# A minibinder against a DUF4111 domain protein

A single tryptophan stood out in the site, set in a loop beside a mostly helical surface of aromatic, aliphatic and polar side chains. The target was a DUF4111 domain-containing protein from Bacteroidota, and the binder was a 75-residue miniprotein. All structures and binding outcomes here were computed predictions, and none came from an assay.

Target sequence: MSPKDEFNELSFYTLAHPDTIYFIHQHIVDAFQAQTADKDTKPIGLVFSLVGLYLFMEKGYTGRAVQKAHMTLAQNKKTWPQLPLPVNRGSINVSDVLKSEPGQERDKMITDWCASVWHAYADWHTTIATLVKTELGV

Starting binder: MASLSNLSKSDAEVYFEMQMSIIADSVSSFLKRRFKGGKSKSPGSKKDKAFFDNAKSRAKDLAEDFLDNNDDDDD

Co-folded model of the target and the binder:
């Protein structure tokens, strides 16, 4: 099963799971896009994924709040940062999440996945935090 | 190249299209799985209904956020 097929399976799980307050689906989107980014990934895709991970990991944003923050950030057309992609993209991937039991264990594994990817992007942390402060005021 | 255009999508349009594409892929993958397994007889299953309701709700929320940002009254 390809990573994309595994992501779509996890997407079904998160959308089939009633999570109207937290909207955890947005977090798996951000984790997967950041972890699988390559030279062909549009800068806005990677930057917004990292902003989403930052807001979730550091600021405790829900998936709905991340979605609204992304739309606010998108209002201005600007050049997006381009830093080197990390070689190590995180110790946890979508396959690891799917091996966990549905429910609390999987929800924790999703959080750990997001943290693993965010930490792998350590060289971007200051750039993303500055962008968020400048453009979103937080 | 002559096909390169000065017309560009706003960042909000690019983001909206990316997120809608993700929802579309999730729905397409779900439908492919159901037809491959031949088990679409009972569309009223709790998980199937939740999946479609939440996918629709996400698409609606994205569309509302996109429209609000493009027709914003708090300029």

Each mutant was built on the baseline, the best design up to that point, and compared with it. Replacements were always in the binder. The starting design could not be placed on the target with confidence.

## The binder's third helix

With Asn69 to Trp, the predicted grip on the target neither tightened nor loosened. Neither the amide nor the large indole gave a dependable pose, so there were no contacts to compare, and the baseline stood.

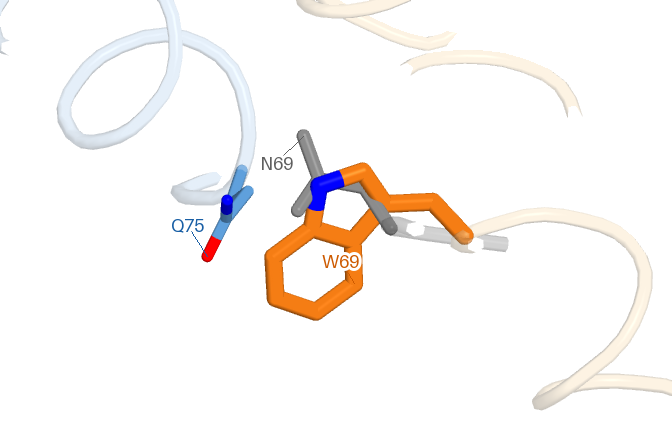
Asn69 to Trp near target Gln75, with the old binder laid onto the new pose, the old side chain gray, the new one orange and target residues blue. These views use one predicted model apiece and draw its polar contacts as dashes; the text follows the consensus of the predictions, so the two can differ.

The Asp61 to Lys mutant looked like neither a better nor a worse binder in the prediction. The charge reversal left the binding mode unresolved and was not kept.

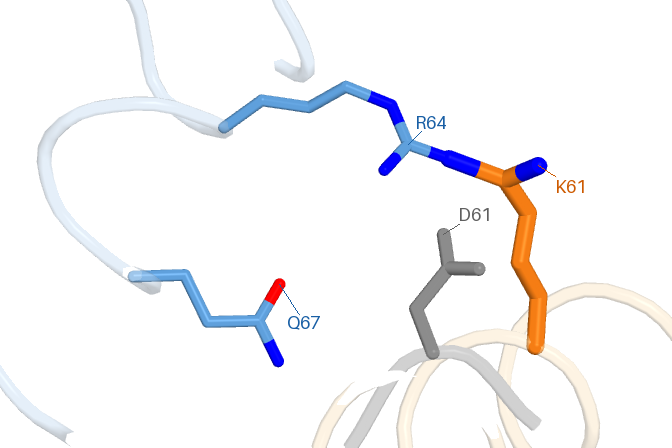
Asp61 to Lys, with target Arg64 and Gln67.

With Ala50 to Lys, affinity was expected to stay put. A long cationic side chain in place of a methyl group still gave no reliable placement, and Ala50 remained.

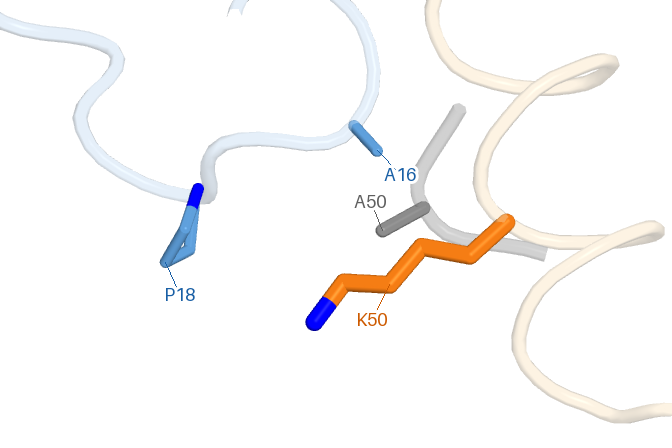
Ala50 to Lys, with target Ala16 and Pro18.

The predicted affinity conferred by Asn69 to Ala exceeded that of the baseline. A defined pose appeared, in which Ala69 rested against target Gln75 and hydrogen bonded to it through the backbone. Alanine favors helices more than asparagine does, and its small size may have allowed a close approach that tryptophan did not. This mutant became the baseline.

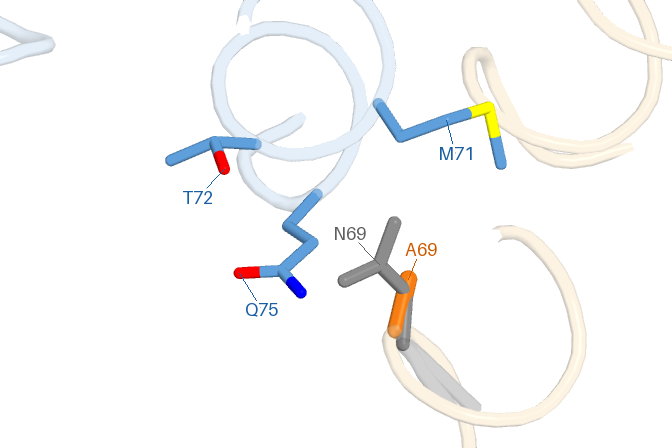
Asn69 to Ala, with target Met71, Thr72 and Gln75.

## Around target Ala74, Leu15 and Trp80

Ala12 to Pro likely made the binder looser than the baseline. Ala12, in the second helix, had lain against target Ala74 and shared a main-chain hydrogen bond with it, whereas the mutant had no trustworthy pose. Proline lacks an amide hydrogen and restricts the backbone, which may have mattered while that bond was part of the interface. Ala12 stayed.

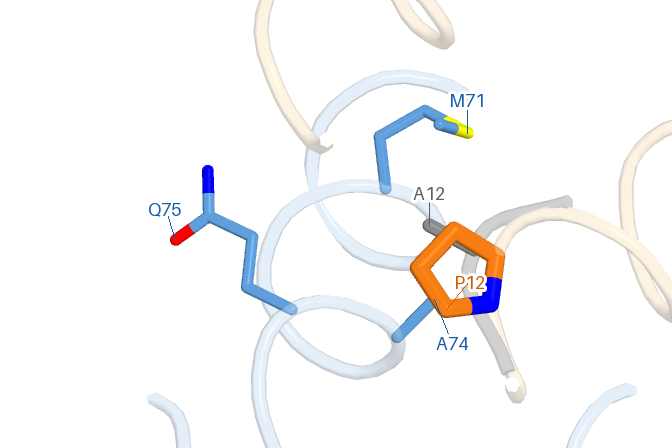
Ala12 to Pro, with target Met71, Ala74 and Gln75.

Introducing Phe51 to Met was predicted to leave binding intact. The ring, on the third helix, had covered target Phe12, Leu15 and Ala16, and methionine kept Phe12 and Ala16. Elsewhere, binder Gln19 took over from Arg58 in hydrogen bonding to target Gln26. A flexible hydrophobic side chain seemed adequate for this nonpolar patch, but with no gain it was not adopted.

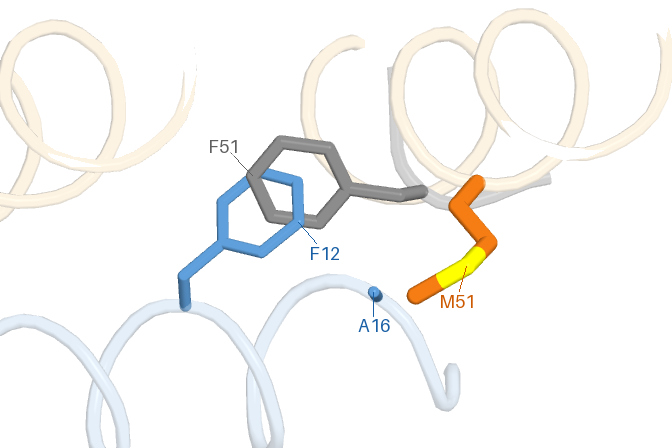
Phe51 to Met, with target Phe12 and Ala16 and the old binder laid onto the new pose.

With Asn54 to Phe, the modelled grip loosened. Asn54 had leaned on target Leu15 and hydrogen bonded to its backbone, and the mutant could not be reliably placed. A phenyl ring cannot supply that bond, a plausible reason for the loss. The baseline was retained.

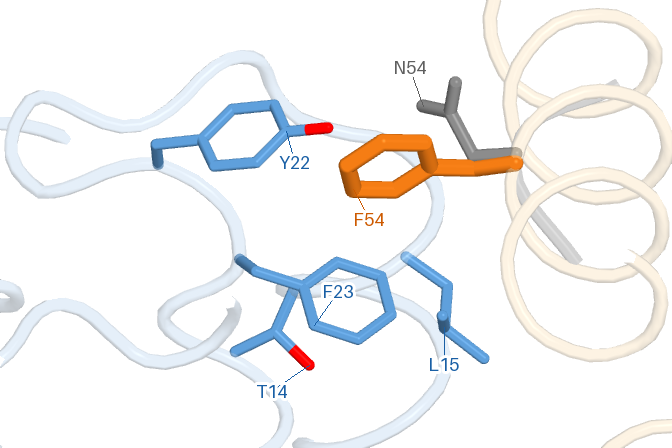
Asn54 to Phe, with target Thr14, Leu15, Tyr22 and Phe23.

The mutant combining Asp11 to Tyr, Tyr15 to Ser and Ala69 to Asp looked like a far worse binder in the prediction. On the second helix, Asp11 had nestled among target Ile44, Ala74, Lys77 and Trp80, hydrogen bonding to the tryptophan. Its neighbor Tyr15 had lain across target Phe48, His70 and Met71, hydrogen bonding to the histidine, while Ala69 had met target Gln75. No dependable pose survived, and the mutant was dropped. Serine is too small to fill a tyrosine's place, but any of the three replacements could have contributed.

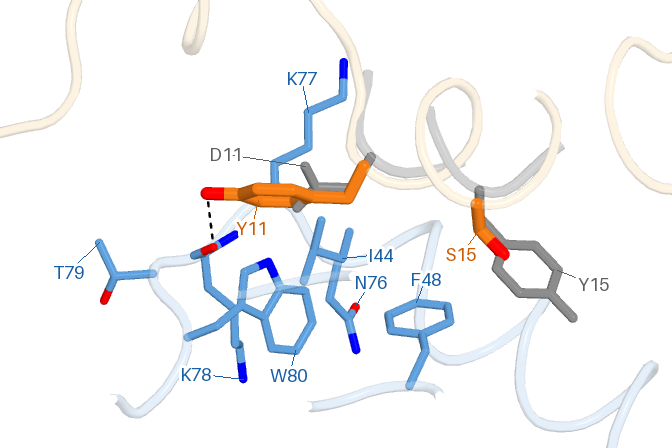
Asp11 to Tyr and Tyr15 to Ser, with target residues including Ile44, Phe48, Lys77 and Trp80.

With Asp11 to Ala alone, affinity was expected to decrease. The pose again became uncertain, suggesting that a methyl group could not stand in for a carboxylate that hydrogen bonded to target Trp80 and sat near the positive charge of Lys77. Asp11 was kept.

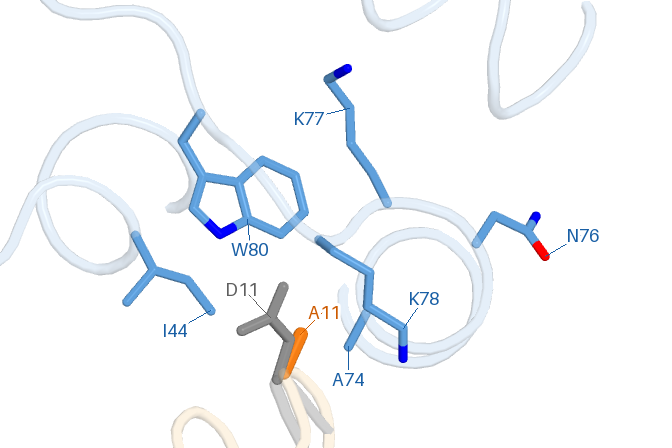
Asp11 to Ala, with target residues including Ile44, Ala74, Lys77 and Trp80.

## The margins of the interface

The computed affinity conferred by Lys47 to Glu, Asp48 to Glu and Asp72 to Lys together exceeded that of the baseline. All three lay in the third helix. Position 47 only grazed target Phe12 and Ala16 before and after, position 48 lost a faint touch on Phe12, and position 72 made no lasting contact in either form. The contacts did not explain the gain, though helix stability or charge distribution might have. All three were carried forward.

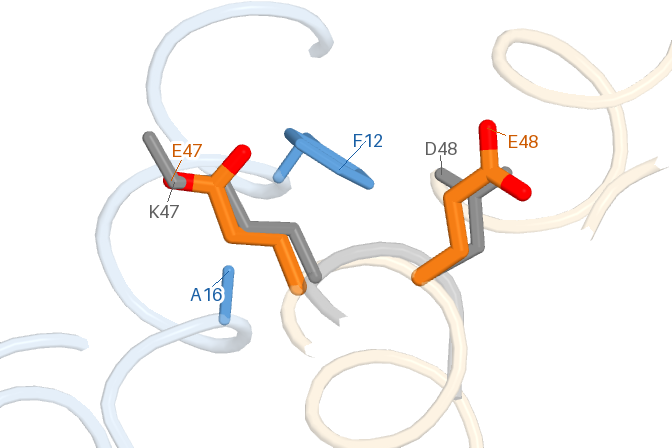
Lys47 to Glu and Asp48 to Glu, with target Phe12 and Ala16.

Met1 to Leu with Ala12 to Pro likely made the binder looser. Position 1, in the terminal loop, had no persistent contact either way, and proline rested on target Ala74 as alanine had. The contacts offered no explanation, and neither replacement was kept.

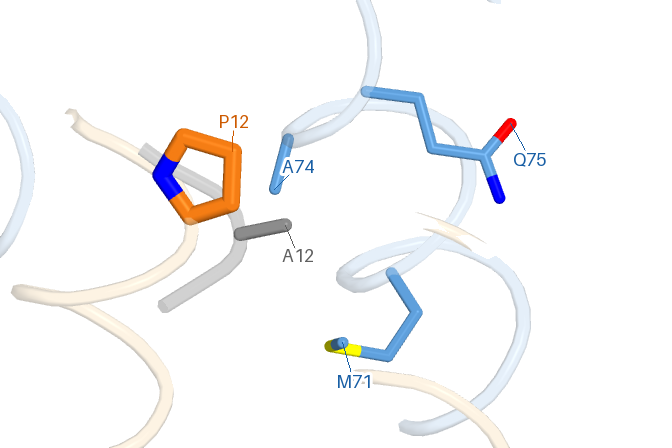
Ala12 to Pro from the double mutant, with target Met71, Ala74 and Gln75.

Introducing Ala12 to Pro, Ser21 to Gly and Asp73 to Met was predicted to leave binding about intact. Pro12 reached target Gln75 as well as Ala74, position 21 remained without a stable partner, and Met73 lost the aspartate's slight touch on Gln75. Binder Phe66 also came off target Met71. Proline was thus tolerated in this combination, although it had brought no gain in any. The baseline was unchanged.

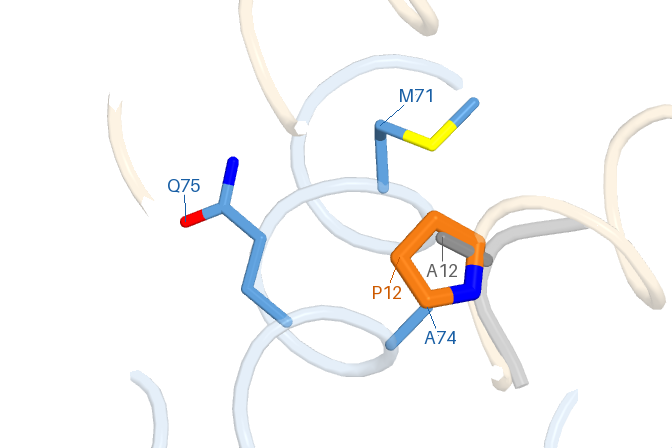
Ala12 to Pro from the triple mutant, with target Met71, Ala74 and Gln75.

## Hydrogen bonds and charge pairs along both helices

With Asn54 to Ala, the predicted grip loosened. Alanine still touched target Leu15 but could not hydrogen bond to its backbone. Binder Arg58 gained contact with target Phe23, while binder Leu62 and Phe66 left target Gln67 and Met71, respectively. Since a small and a large nonpolar residue had both fared worse, the amide's hydrogen bond probably mattered. Asn54 stayed.

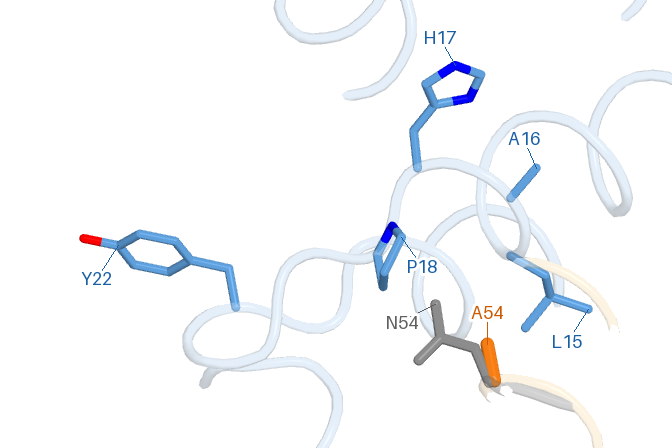
Asn54 to Ala, with target residues including Leu15, Ala16 and Tyr22.

The mutant pairing Asp11 to Met with Asn54 to Phe looked like a much worse binder in the model. It removed the polar groups that had bonded to target Trp80 and the Leu15 backbone, and no reliable pose remained. Both positions had already proved sensitive on their own, so the losses may have compounded. It was discarded.

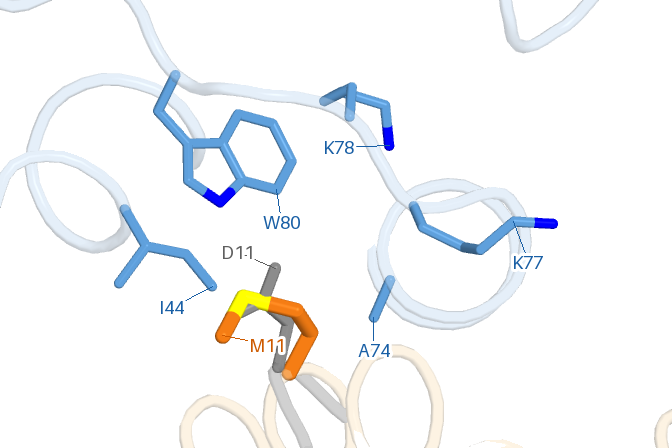
Asp11 to Met, with target residues including Ile44, Ala74, Lys77 and Trp80.

With Tyr15 to Met, Phe51 to Tyr and Asp61 to Gln, affinity was expected to fall sharply. Tyr15 had held target Phe48, His70 and Met71, Phe51 had covered the target's Phe12 patch, and Asp61 had hydrogen bonded to target Tyr22 while lying against Arg64. The mutant lacked a credible pose and was set aside. Losing the phenol at position 15 or the negative charge beside an arginine could each have hurt, but the effects could not be separated.

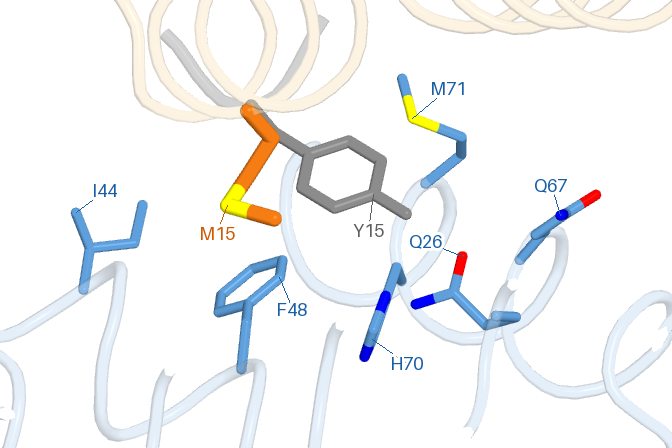
Tyr15 to Met, with target residues including Phe48, His70 and Met71.

The predicted affinity conferred by Asp25 to Ser with Phe51 to Tyr trailed that of the baseline. Asp25, on the second helix, had formed a salt bridge with target Lys4, whereas serine only brushed Lys4 and Asn8. Tyr51 kept the phenylalanine's partners. Binder Glu47 settled onto target Phe12 and Ala16, and binder Ser26 lost its hydrogen bond to target Ser11. The missing charge pair was a plausible cause, though a hydroxyl on a nonpolar patch may also have carried a cost. Neither replacement was retained.

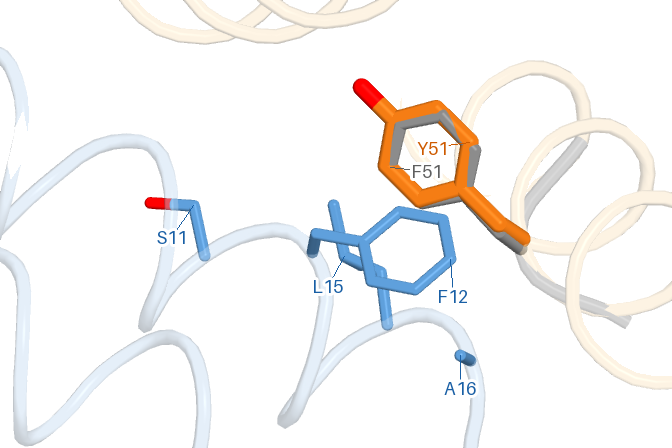
Phe51 to Tyr, with target Ser11, Phe12, Leu15 and Ala16.

## From target Ser11 to Gln75

Ser26 to Ala with Asp73 to Met likely made the binder tighter. Ala26, on the second helix, gave up the hydrogen bond to target Ser11 and only skimmed Asn8 and Ser11. Met73 lay firmly against target Gln75, which aspartate had scarcely reached. Binder Arg58 gained target Phe23, while binder Leu62 and Phe66 lost target Gln67 and Met71. Both new residues favor helices, and methionine added packing that it had not made in the earlier triple mutant, but neither could be credited alone. The pair entered the baseline.

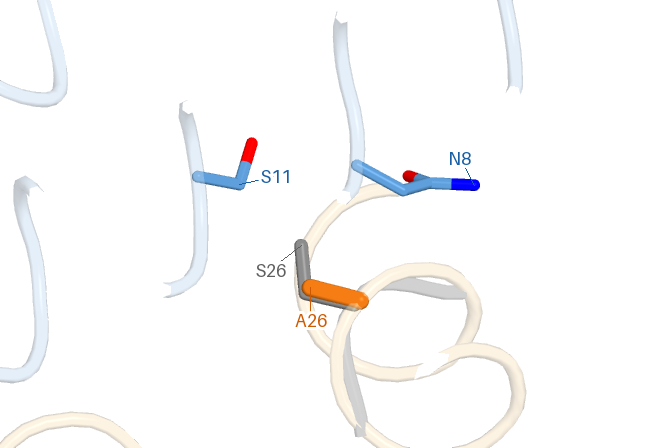
Ser26 to Ala, with target Asn8 and Ser11.

Introducing Met18 to Ile with Ala69 to Glu was predicted to lower binding greatly. Met18, on the second helix, had lightly touched target Gln33, Ile44 and Gly45, and isoleucine grazed only Gln33. Glu69 met target Met71 and Gln75 as alanine had, but binder Met73 lost Gln75. New contacts from binder Asp25, Arg58 and Leu62 to target Lys4, His25 and Gln67, respectively, did not compensate. A larger, charged residue at position 69 may have crowded a close fit, though the branched isoleucine could also have been responsible. The mutant was dropped.

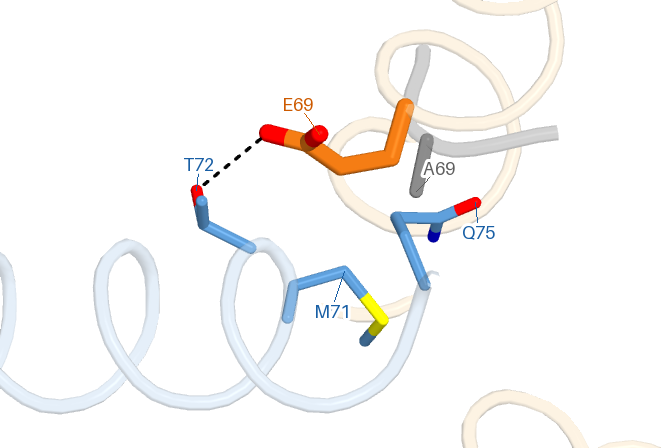
Ala69 to Glu, with target Met71, Thr72 and Gln75.

With Arg58 to Leu, the modelled grip tightened. The arginine, on the third helix, had lain against target Phe23 and Gln67 and hydrogen bonded to Gln26. Leucine made only light contact with target Leu15, Tyr22, His25 and Gln67. However, binder Gln19 now bonded to target Gln26, binder Leu62 rested on target Gln67, and binder Asp25 fitted against target Lys4. Removing a long, charged side chain may have let the helices seat better. The replacement was kept.

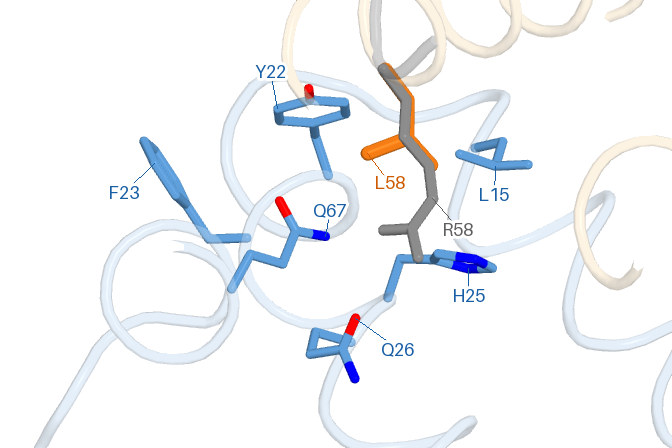
Arg58 to Leu, with target residues including Leu15, Tyr22, His25, Gln26 and Gln67.

## The whole interface

The Arg58 to Leu mutant was the best design overall, with a confidently modelled interface and far better predicted binding than the start. It also carried Ser26 to Ala, Lys47 to Glu, Asp48 to Glu, Asn69 to Ala, Asp72 to Lys and Asp73 to Met.

Final binder: MASLSNLSKSDAEVYFEMQMSIIADAVSSFLKRRFKGGKSKSPGSKEEKAFFDNAKSLAKDLAEDFLDANDKMDD

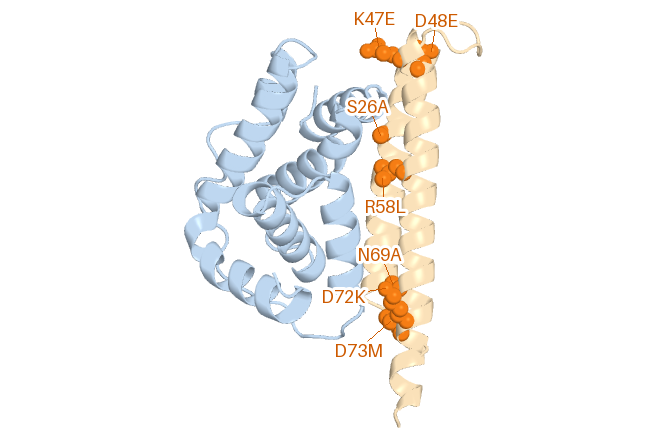
The final complex, with the target pale blue, the binder pale orange and side chains that differ from the start as orange spheres.

The predictions favored two helices combining nonpolar packing with well-placed polar groups. On the second helix, Asp11 and Val14 met target Ile44, Ile22 met target Phe7 and Val29, and Tyr15 covered target Phe48, His70 and Met71 while hydrogen bonding to His70. Aspartate was preferred at position 11, although its bond to target Trp80 was absent from the final model. Binder Gln19 supplied the hydrogen bond to target Gln26.

On the third helix, the predictions favored phenylalanine or methionine at 51 for the target's Phe12 patch, asparagine at 54 for the target's Leu15 backbone, leucine over arginine at 58, and a small alanine at 69 against target Met71 and Gln75, with Met73 alongside. Acidic residues matched the target's positive charges, Asp25 pairing with Lys4, and Asp61 and Asp65 with Arg64.

The predictions disfavored nonpolar residues at binder positions 11 and 54, and proline at 12 brought no benefit. Losing Tyr15 or Asp25, or placing an acid at 69, also looked best avoided, though those changes were seen only in combination with others.